Nanobody design against a bacterial MmcQ/YjbR family protein

The target was a bacterial DNA-binding protein of the MmcQ/YjbR family, or possibly one domain of it.

Target sequence: MNLAQLRNYFTTKAGSFEDFPFDETTMVIKIQNKMFALIALEKDPLEISLKCDPYLAESFRTQYKAVSAGYHLNKRHWNSIVLDGSIPNKVVLEMIDHSYQLVFDKLTKKNKAEIEKLIEE

Starting nanobody: QVQLVESGGGLVQAGGSLRLSCAASGSIRRINIGGWYRQAPGKQRELVAAIFLRGGILYADSVKGRFTLSRDNAKNTVYLQMNSLKPEDTAVYYCNVLHRGSYWGQGTQVTVSS

Here is the predicted structure of the unmutated complex.
């Protein structure tokens, strides 16, 4: 999976947008002011960091060598994934969906409602 | 406030089958991610199978081809069909549902005799 495919998939996540809050080479995908994905653009293969339920995060690390604890992130709640082709694209998209949902669920009721309007329109 | 009701465990001979079910109720419109973990005595809790938001399924290598996870969104229920059971499958099986938090069932014992 390449950067263009990832960026296209992120457009399907209501309320998401790209930002560079740390440096020029770490693309961060946010909803409201909350990040749910970080992409290390300088890495080849690409590396993406995603939020994950702690038990599921450990399970992914056990099942896939390409999955490790998030470096410089809360290791209990974030995984880093090397997109080297060893993880099926379908599974990577499920990891993205999971991260989006975890962050969405923590938004205020008002902010959730604003994003939900975008889905209905 | 999600409640989980697990059923289907018990004692079975090696080579036999069991079907586990986990029905979610309360403040939940649908199961986003659901699945089963298991814990044998003296071992860490390990993933057996999980079904994701869009229907993708992850299986532990030790159960691939023998276990089938499915989800009924109308009933907010996940099922684990366990075929060709082995003594090594003996464990307490825990349902896990991710919906605005992580919810666990109380556990159901599966015992596979030789």
């Amino acid at each position: 999976m390449n950067l263009a495919q990832l960026r296209n998939y992120f457009t399907t996540k209501a309320g998401s947008f790209e930002d560079f809050p740390f440096d020029e080479t770490t693309m961060v995908i946010k909803i409201q002011n909350k990040m749910f994905a970080l992409i290390a653009l300088e890495k080849d293969p690409l590396e993406i960091s995603l939020k994950c339920d702690p038990y599921l995060a450990e399970s992914f690390r056990t099942q896939y060598k390409a999955v490790s604890a998030g470096y410089h992130l809360n290791k209990r709640h974030w995984n880093s994934i090397v997109l080297d082709g060893s993880i099926p694209n379908k599974v990577v998209l499920e990891m993205i969906d999971h991260s989006y949902q975890l962050v969405f669920d923590k938004l205020t009721k008002k902010n959730k409602a604003e994003i939900e309007k975008l889905i209905e329109e | 406030q999600v409640q989980l009701v697990e059923s289907g465990g018990g004692l079975v001979q090696a080579g036999g089958s069991l079907r586990l079910s986990c029905a979610a109720s309360g403040s939940i419109r649908r199961i986003n991610i659901g699945g089963w973990y298991r814990q044998a005595p003296g071992k860490q809790r390990e993933l057996v199978a999980a079904i994701f938001l869009r229907g993708g399924i992850l299986y532990a290598d030790s159960v691939k081809g023998r276990f089938t996870l499915s989800r009924d969104n109308a009933k907010n229920t996940v099922y684990l069909q366990m075929n060709s059971l082995k003594p090594e499958d003996t464990a307490v099986y825990y349902c896990n549902v991710l919906h605005r938090g992580s919810y666990w069932g109380q556990g159901t014992q599966v015992t596979v005799s030789s």

The site was a mostly helical surface. The nanobody's framework met target Tyr55, its CDR2 covered Leu56, Phe60 and Glu94, and its CDR1 and CDR3 reached His98, Asp53 and Asp105. Numbering is sequential along each chain and follows no antibody scheme. All structures and binding outcomes were computed, and none was measured. Each trial modified the working design, the best one so far.

Trial 1 was N32Q+I33L in CDR1. Binder Asn32 had grazed target Gln101, and Ile33 had packed against target His98. The pair was predicted to be detrimental to binding. No reliable pose emerged, and neither substitution could be blamed individually.

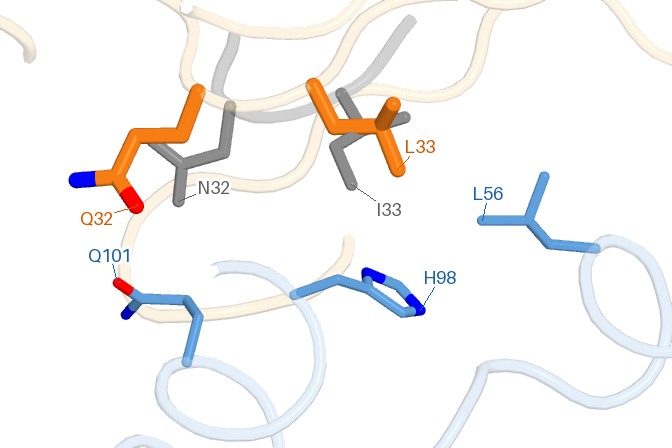
N32Q+I33L near target Leu56, His98 and Gln101, with old side chains gray, new ones orange and target residues blue. In every panel, a dashed line is a polar contact in that particular model; the text goes by what most predictions agree on, which may be fewer bonds.

Trial 2, G55R, replaced a CDR2 glycine that lightly touched target Glu94. Predicted affinity went down, and the complex could not be modelled with confidence. Despite the acid nearby, the loop may have needed glycine's small size or backbone freedom.

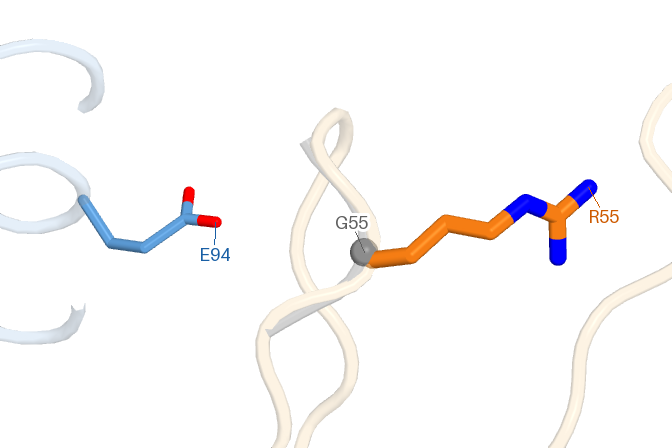
G55R beside target Glu94.

Trial 3, L98K, changed a CDR3 leucine lying against target Asp53. It came out ahead in the predictions and became the working design. Lys98 formed a salt bridge with Asp53 and packed on target His98, probably suiting the acid better than leucine had. Binder Arg100 traded packing on target Asp105 for a salt bridge to Glu116, binder Gly101 gained a backbone hydrogen bond to Asp105, and binder Ile33 reached target Leu56. Packing on target Ser59 and Tyr64 was lost.

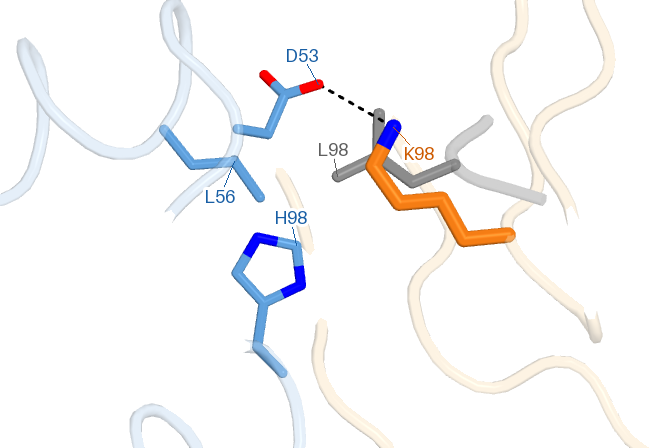
L98K with target Asp53, Leu56 and His98.

Trial 4 was R54S in CDR2. Binder Arg54 had a salt bridge to target Asp97, a hydrogen bond to Tyr9, packing on Leu93 and Glu94, and a backbone hydrogen bond to Glu94. The prediction was a large setback, with no dependable pose. Serine presumably lacked the reach and charge to fill that role.

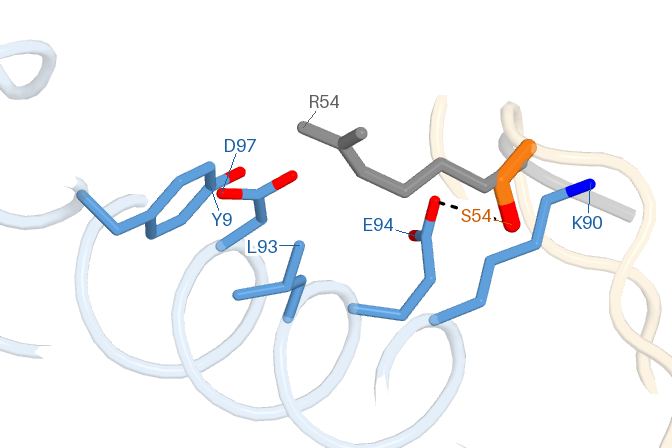
R54S with target Tyr9, Lys90, Leu93, Glu94 and Asp97.

Trial 5, R54K, replaced the same arginine bridging to target Asp97. Relative to the working design, it made a poorer predicted binder. Lysine kept the arginine's contacts and added packing on target Lys90, although binder Leu58 left target Gln63. The contacts did not clearly explain the decline, but arginine's broader charged group may have fitted better.

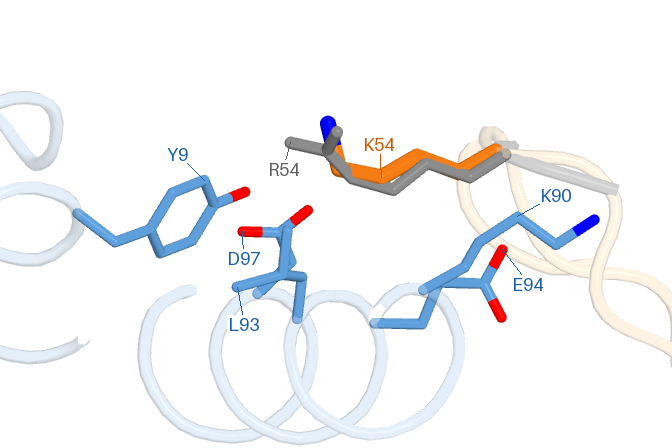
R54K with target Tyr9, Lys90, Leu93, Glu94 and Asp97.

Trial 6, F52I, changed the CDR2 phenylalanine resting on target Phe60 and Glu94. All told, the variant was expected to bind far more weakly. It had no trustworthy pose, suggesting that a branched aliphatic side chain could not replace the ring against Phe60.

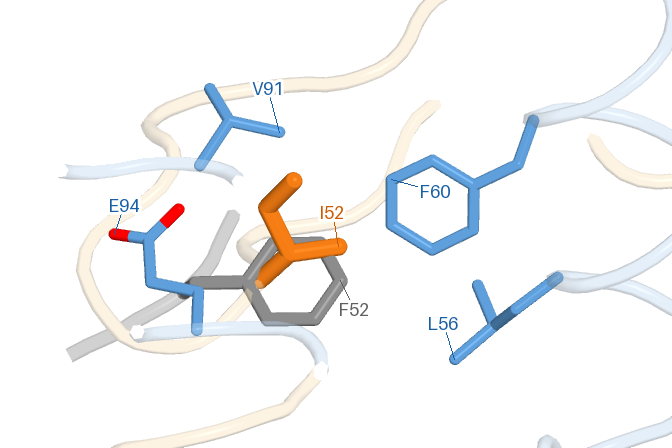
F52I laid onto the earlier design's pose, with target Leu56, Phe60, Val91 and Glu94.

Trial 7, G101K, replaced the CDR3 glycine whose backbone bonded to target Asp105. For predicted binding, this was harmful. The new lysine found no stable partner, binder Lys98 lost its salt bridge and its packing on target His98, and binder Ile33 left target Leu56. A side chain here probably distorted the loop.

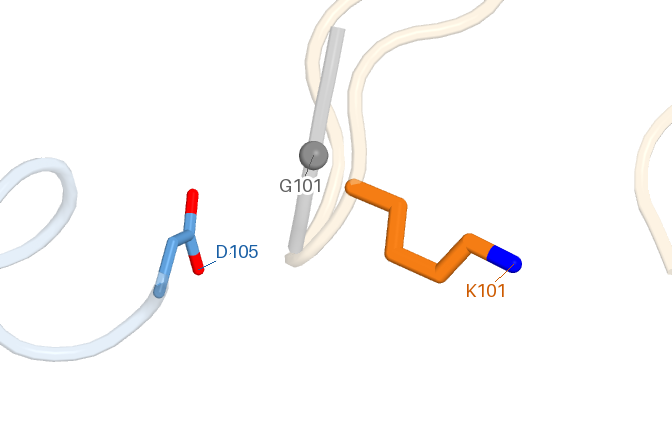
G101K beside target Asp105.

Trial 8 was F52V+K98L. Binder Phe52 had packed on target Phe60 and Glu94, and Lys98 on target Asp53 and His98. Computed affinity fell sharply, and no credible pose remained. The pair removed an aromatic contact and the salt bridge to Asp53 together, so either could have mattered.

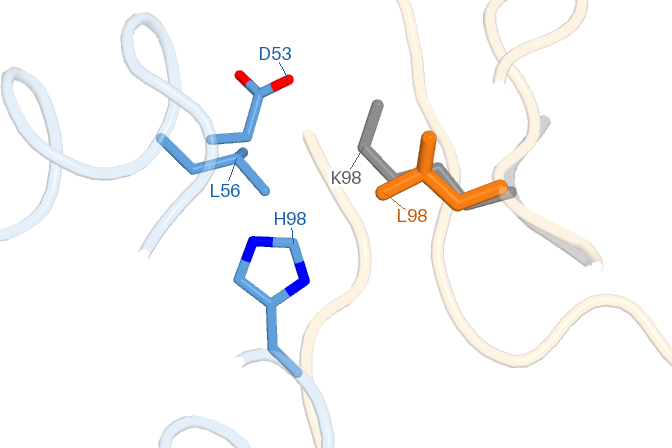
K98L laid onto the earlier design's pose, with target Asp53, Leu56 and His98.

Trial 9 was F52V alone, again replacing the ring against target Phe60 and Glu94. It came out far behind the working design in the predictions, with no convincing pose. Losing the ring was thus damaging even with binder Lys98 present, likely because valine covered too little of the patch.

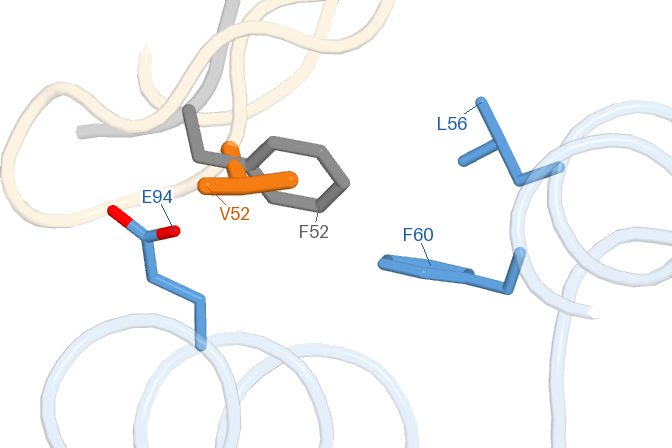
F52V laid onto the earlier design's pose, with target Leu56, Phe60 and Glu94.

Trial 10, R100L, changed the CDR3 arginine paired with target Glu116. The computed result was a major setback, and the pose was uncertain. Leucine could not form that salt bridge, which may have anchored this edge of the interface.

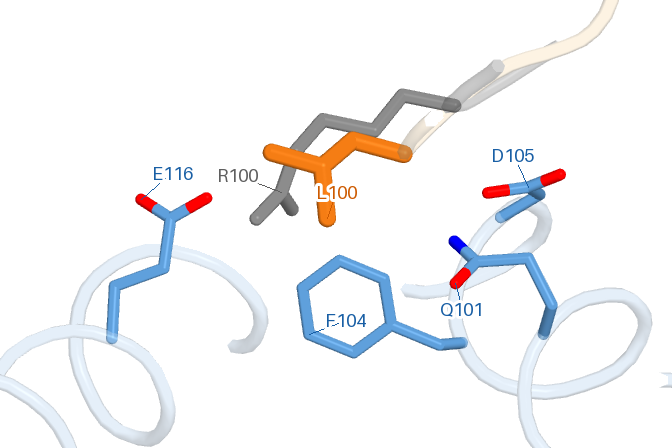
R100L with target Gln101, Phe104, Asp105 and Glu116.

Trial 11 was I33Y+R100K. Binder Ile33 had packed on target Leu56 and His98, while Arg100 bridged to target Glu116. The pair made a much poorer predicted binder, with no reliable placement. Tyrosine may have been too bulky or lysine too short, but the effects could not be separated.

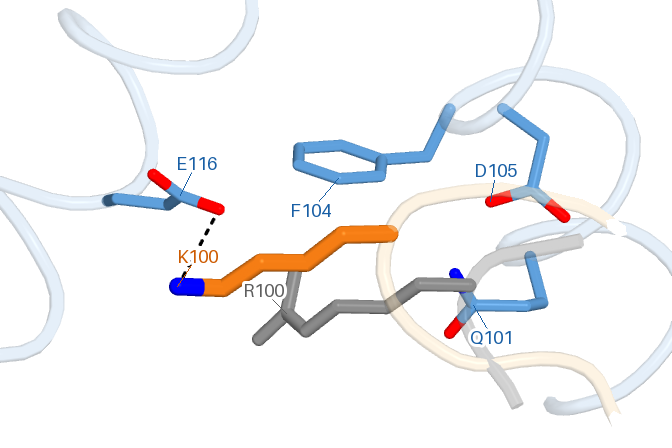
R100K with target Gln101, Phe104, Asp105 and Glu116.

Trial 12 was R30N+N32L in CDR1. Binder Arg30 had no lasting target contact, and Asn32 only brushed target Gln101. Overall, the variant was predicted to bind far more strongly, and it became the working design. Leu32 packed on Gln101, while Asn30 still made no consistent contact. Leucine covering the glutamine's aliphatic stretch was a plausible reason, although neither substitution was tested alone.

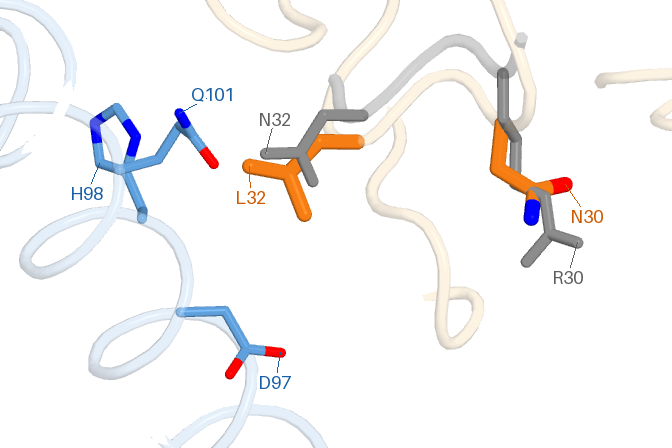
R30N+N32L with target Asp97, His98 and Gln101.

Trial 13 was I33W+Y59Q. Binder Ile33 had sat against target Leu56 and His98, and CDR2 Tyr59 had skimmed target Ser59 and Gln63. The pair was strongly detrimental to modelled binding. Trp33 kept only Leu56, Gln59 grazed Gln63, and binder Lys98 lost its hold on target Asp53 and His98. CDR2 gained packing and backbone hydrogen bonds, but these apparently did not compensate. The large indole may have displaced the lysine.

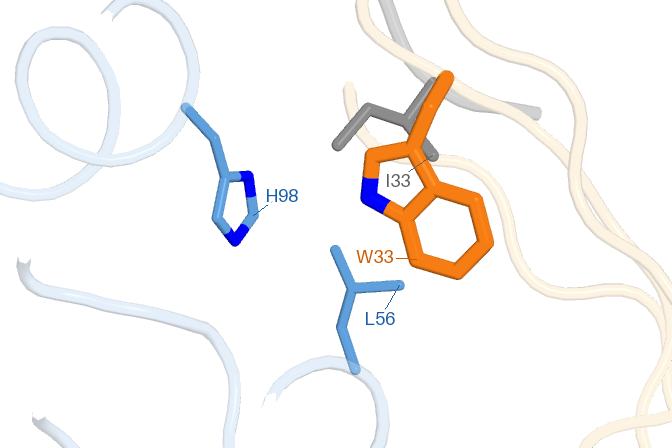
I33W with target Leu56 and His98.

Trial 14 was L32H+R100P, replacing the binder's leucine on target Gln101 and its arginine paired with target Glu116. Predicted affinity dropped steeply. His32 only brushed Gln101, and Pro100 made glancing contact with Gln101 and target Asp105. The lost packing, the lost salt bridge and proline's rigid backbone could all have contributed.

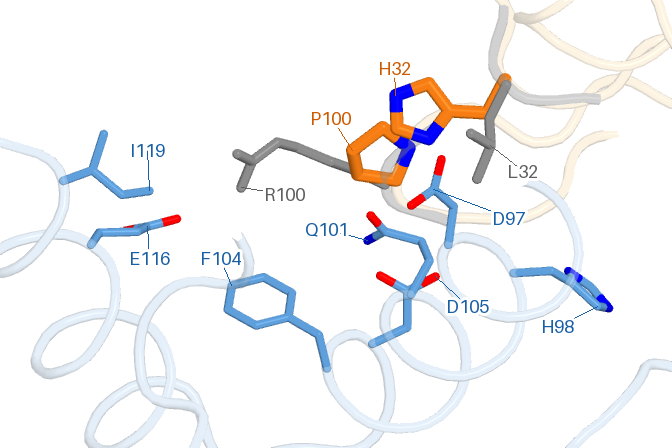
L32H+R100P with target residues including His98, Gln101, Asp105 and Glu116.

Trial 15 was I33A+Y59V. Binder Ile33 had packed on target Leu56 and His98, and Tyr59 had lightly met target Ser59 and Gln63. The computed comparison put the variant well behind. Ala33 scarcely reached Leu56, and Val59 grazed Gln63. Binder Leu32 picked up His98 and Phe52 picked up Leu56, perhaps only partly filling a gap left by isoleucine, though Y59V may also have hurt.

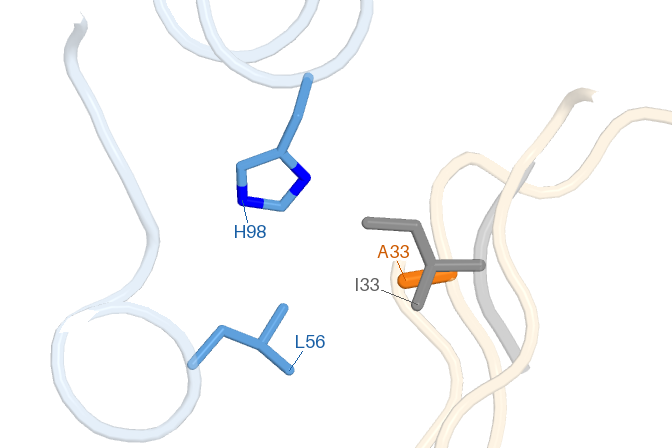
I33A with target Leu56 and His98.

Trial 16, G101N, returned to the binder glycine bonded to target Asp105. It amounted to a large predicted setback. Asn101 held no steady contact, and binder Lys98 came away from target Asp53 and His98. Two different side chains had now disturbed Lys98, suggesting that CDR3's shape depended on glycine.

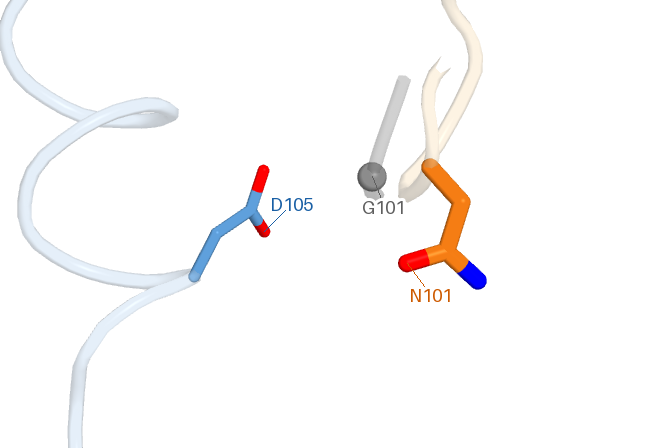
G101N beside target Asp105.

Trial 17 was I33K+K98R. Binder Ile33 had touched target Leu56 and His98, and Lys98 had touched His98 and bridged to target Asp53. The result was a far weaker predicted binder, without a dependable pose. Placing a charge against Leu56 and close to another positive side chain may have been costly, but arginine's own effect remained unknown.

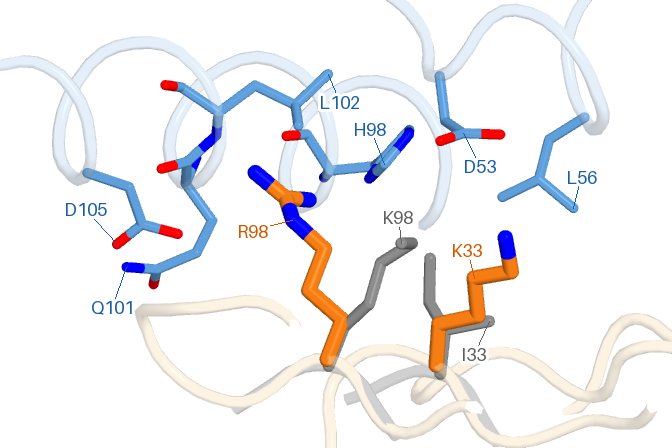
I33K+K98R laid onto the earlier design's pose, with target residues including Asp53, Leu56 and His98.

Trial 18, G56F, replaced a CDR2 glycine whose backbone bonded to target Glu94. On balance, the variant was expected to bind more strongly, and it was kept. Phe56 packed on target Phe60, Tyr64, Val91 and Glu94, probably filling a largely hydrophobic patch that glycine had left open. Binder Leu53 and Tyr59 gained backbone hydrogen bonds to target Glu94 and Gln63, respectively, and framework Arg45 packed on target Tyr55.

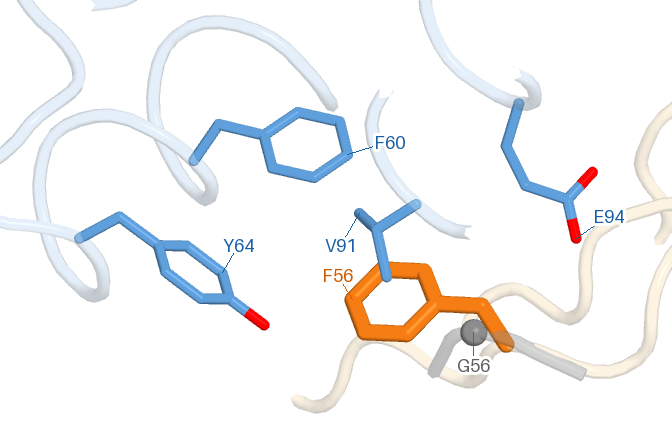
G56F with target Phe60, Tyr64, Val91 and Glu94.

The best design overall carried R30N+N32L+G56F+L98K. It was predicted to bind far better than the starting nanobody, with a confidently modelled interface.

Final sequence: QVQLVESGGGLVQAGGSLRLSCAASGSIRNILIGGWYRQAPGKQRELVAAIFLRGFILYADSVKGRFTLSRDNAKNTVYLQMNSLKPEDTAVYYCNVKHRGSYWGQGTQVTVSS

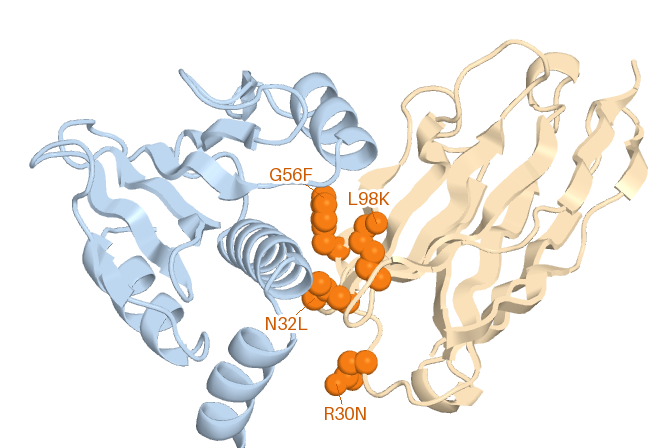
The final complex, with the target pale blue, the binder pale orange and side chains that differ from the start as orange spheres.

The predictions favored a binder that covered the target's hydrophobic patches and met its acids with long basic side chains. Aromatic rings at binder positions 52 and 56 covered target Phe60 and its surroundings. Binder Arg54, Lys98 and Arg100 paired with target Asp97, Asp53 and Glu116, respectively, and arginine was preferred over lysine at 54. Mid-sized aliphatic residues appeared to suit CDR1, with Ile33 on target Leu56 and His98, and Leu32, introduced alongside Asn30, on target Gln101. Framework Tyr37 and Arg45 lay on target Tyr55 but were never varied.

The predictions argued against smaller aliphatic residues at binder position 52, removing the charge at 54, 98 or 100, and replacing Gly55 or Gly101, even with a positive residue near a target acid. Every variant that changed Ile33 also fared worse, although always with a second substitution present.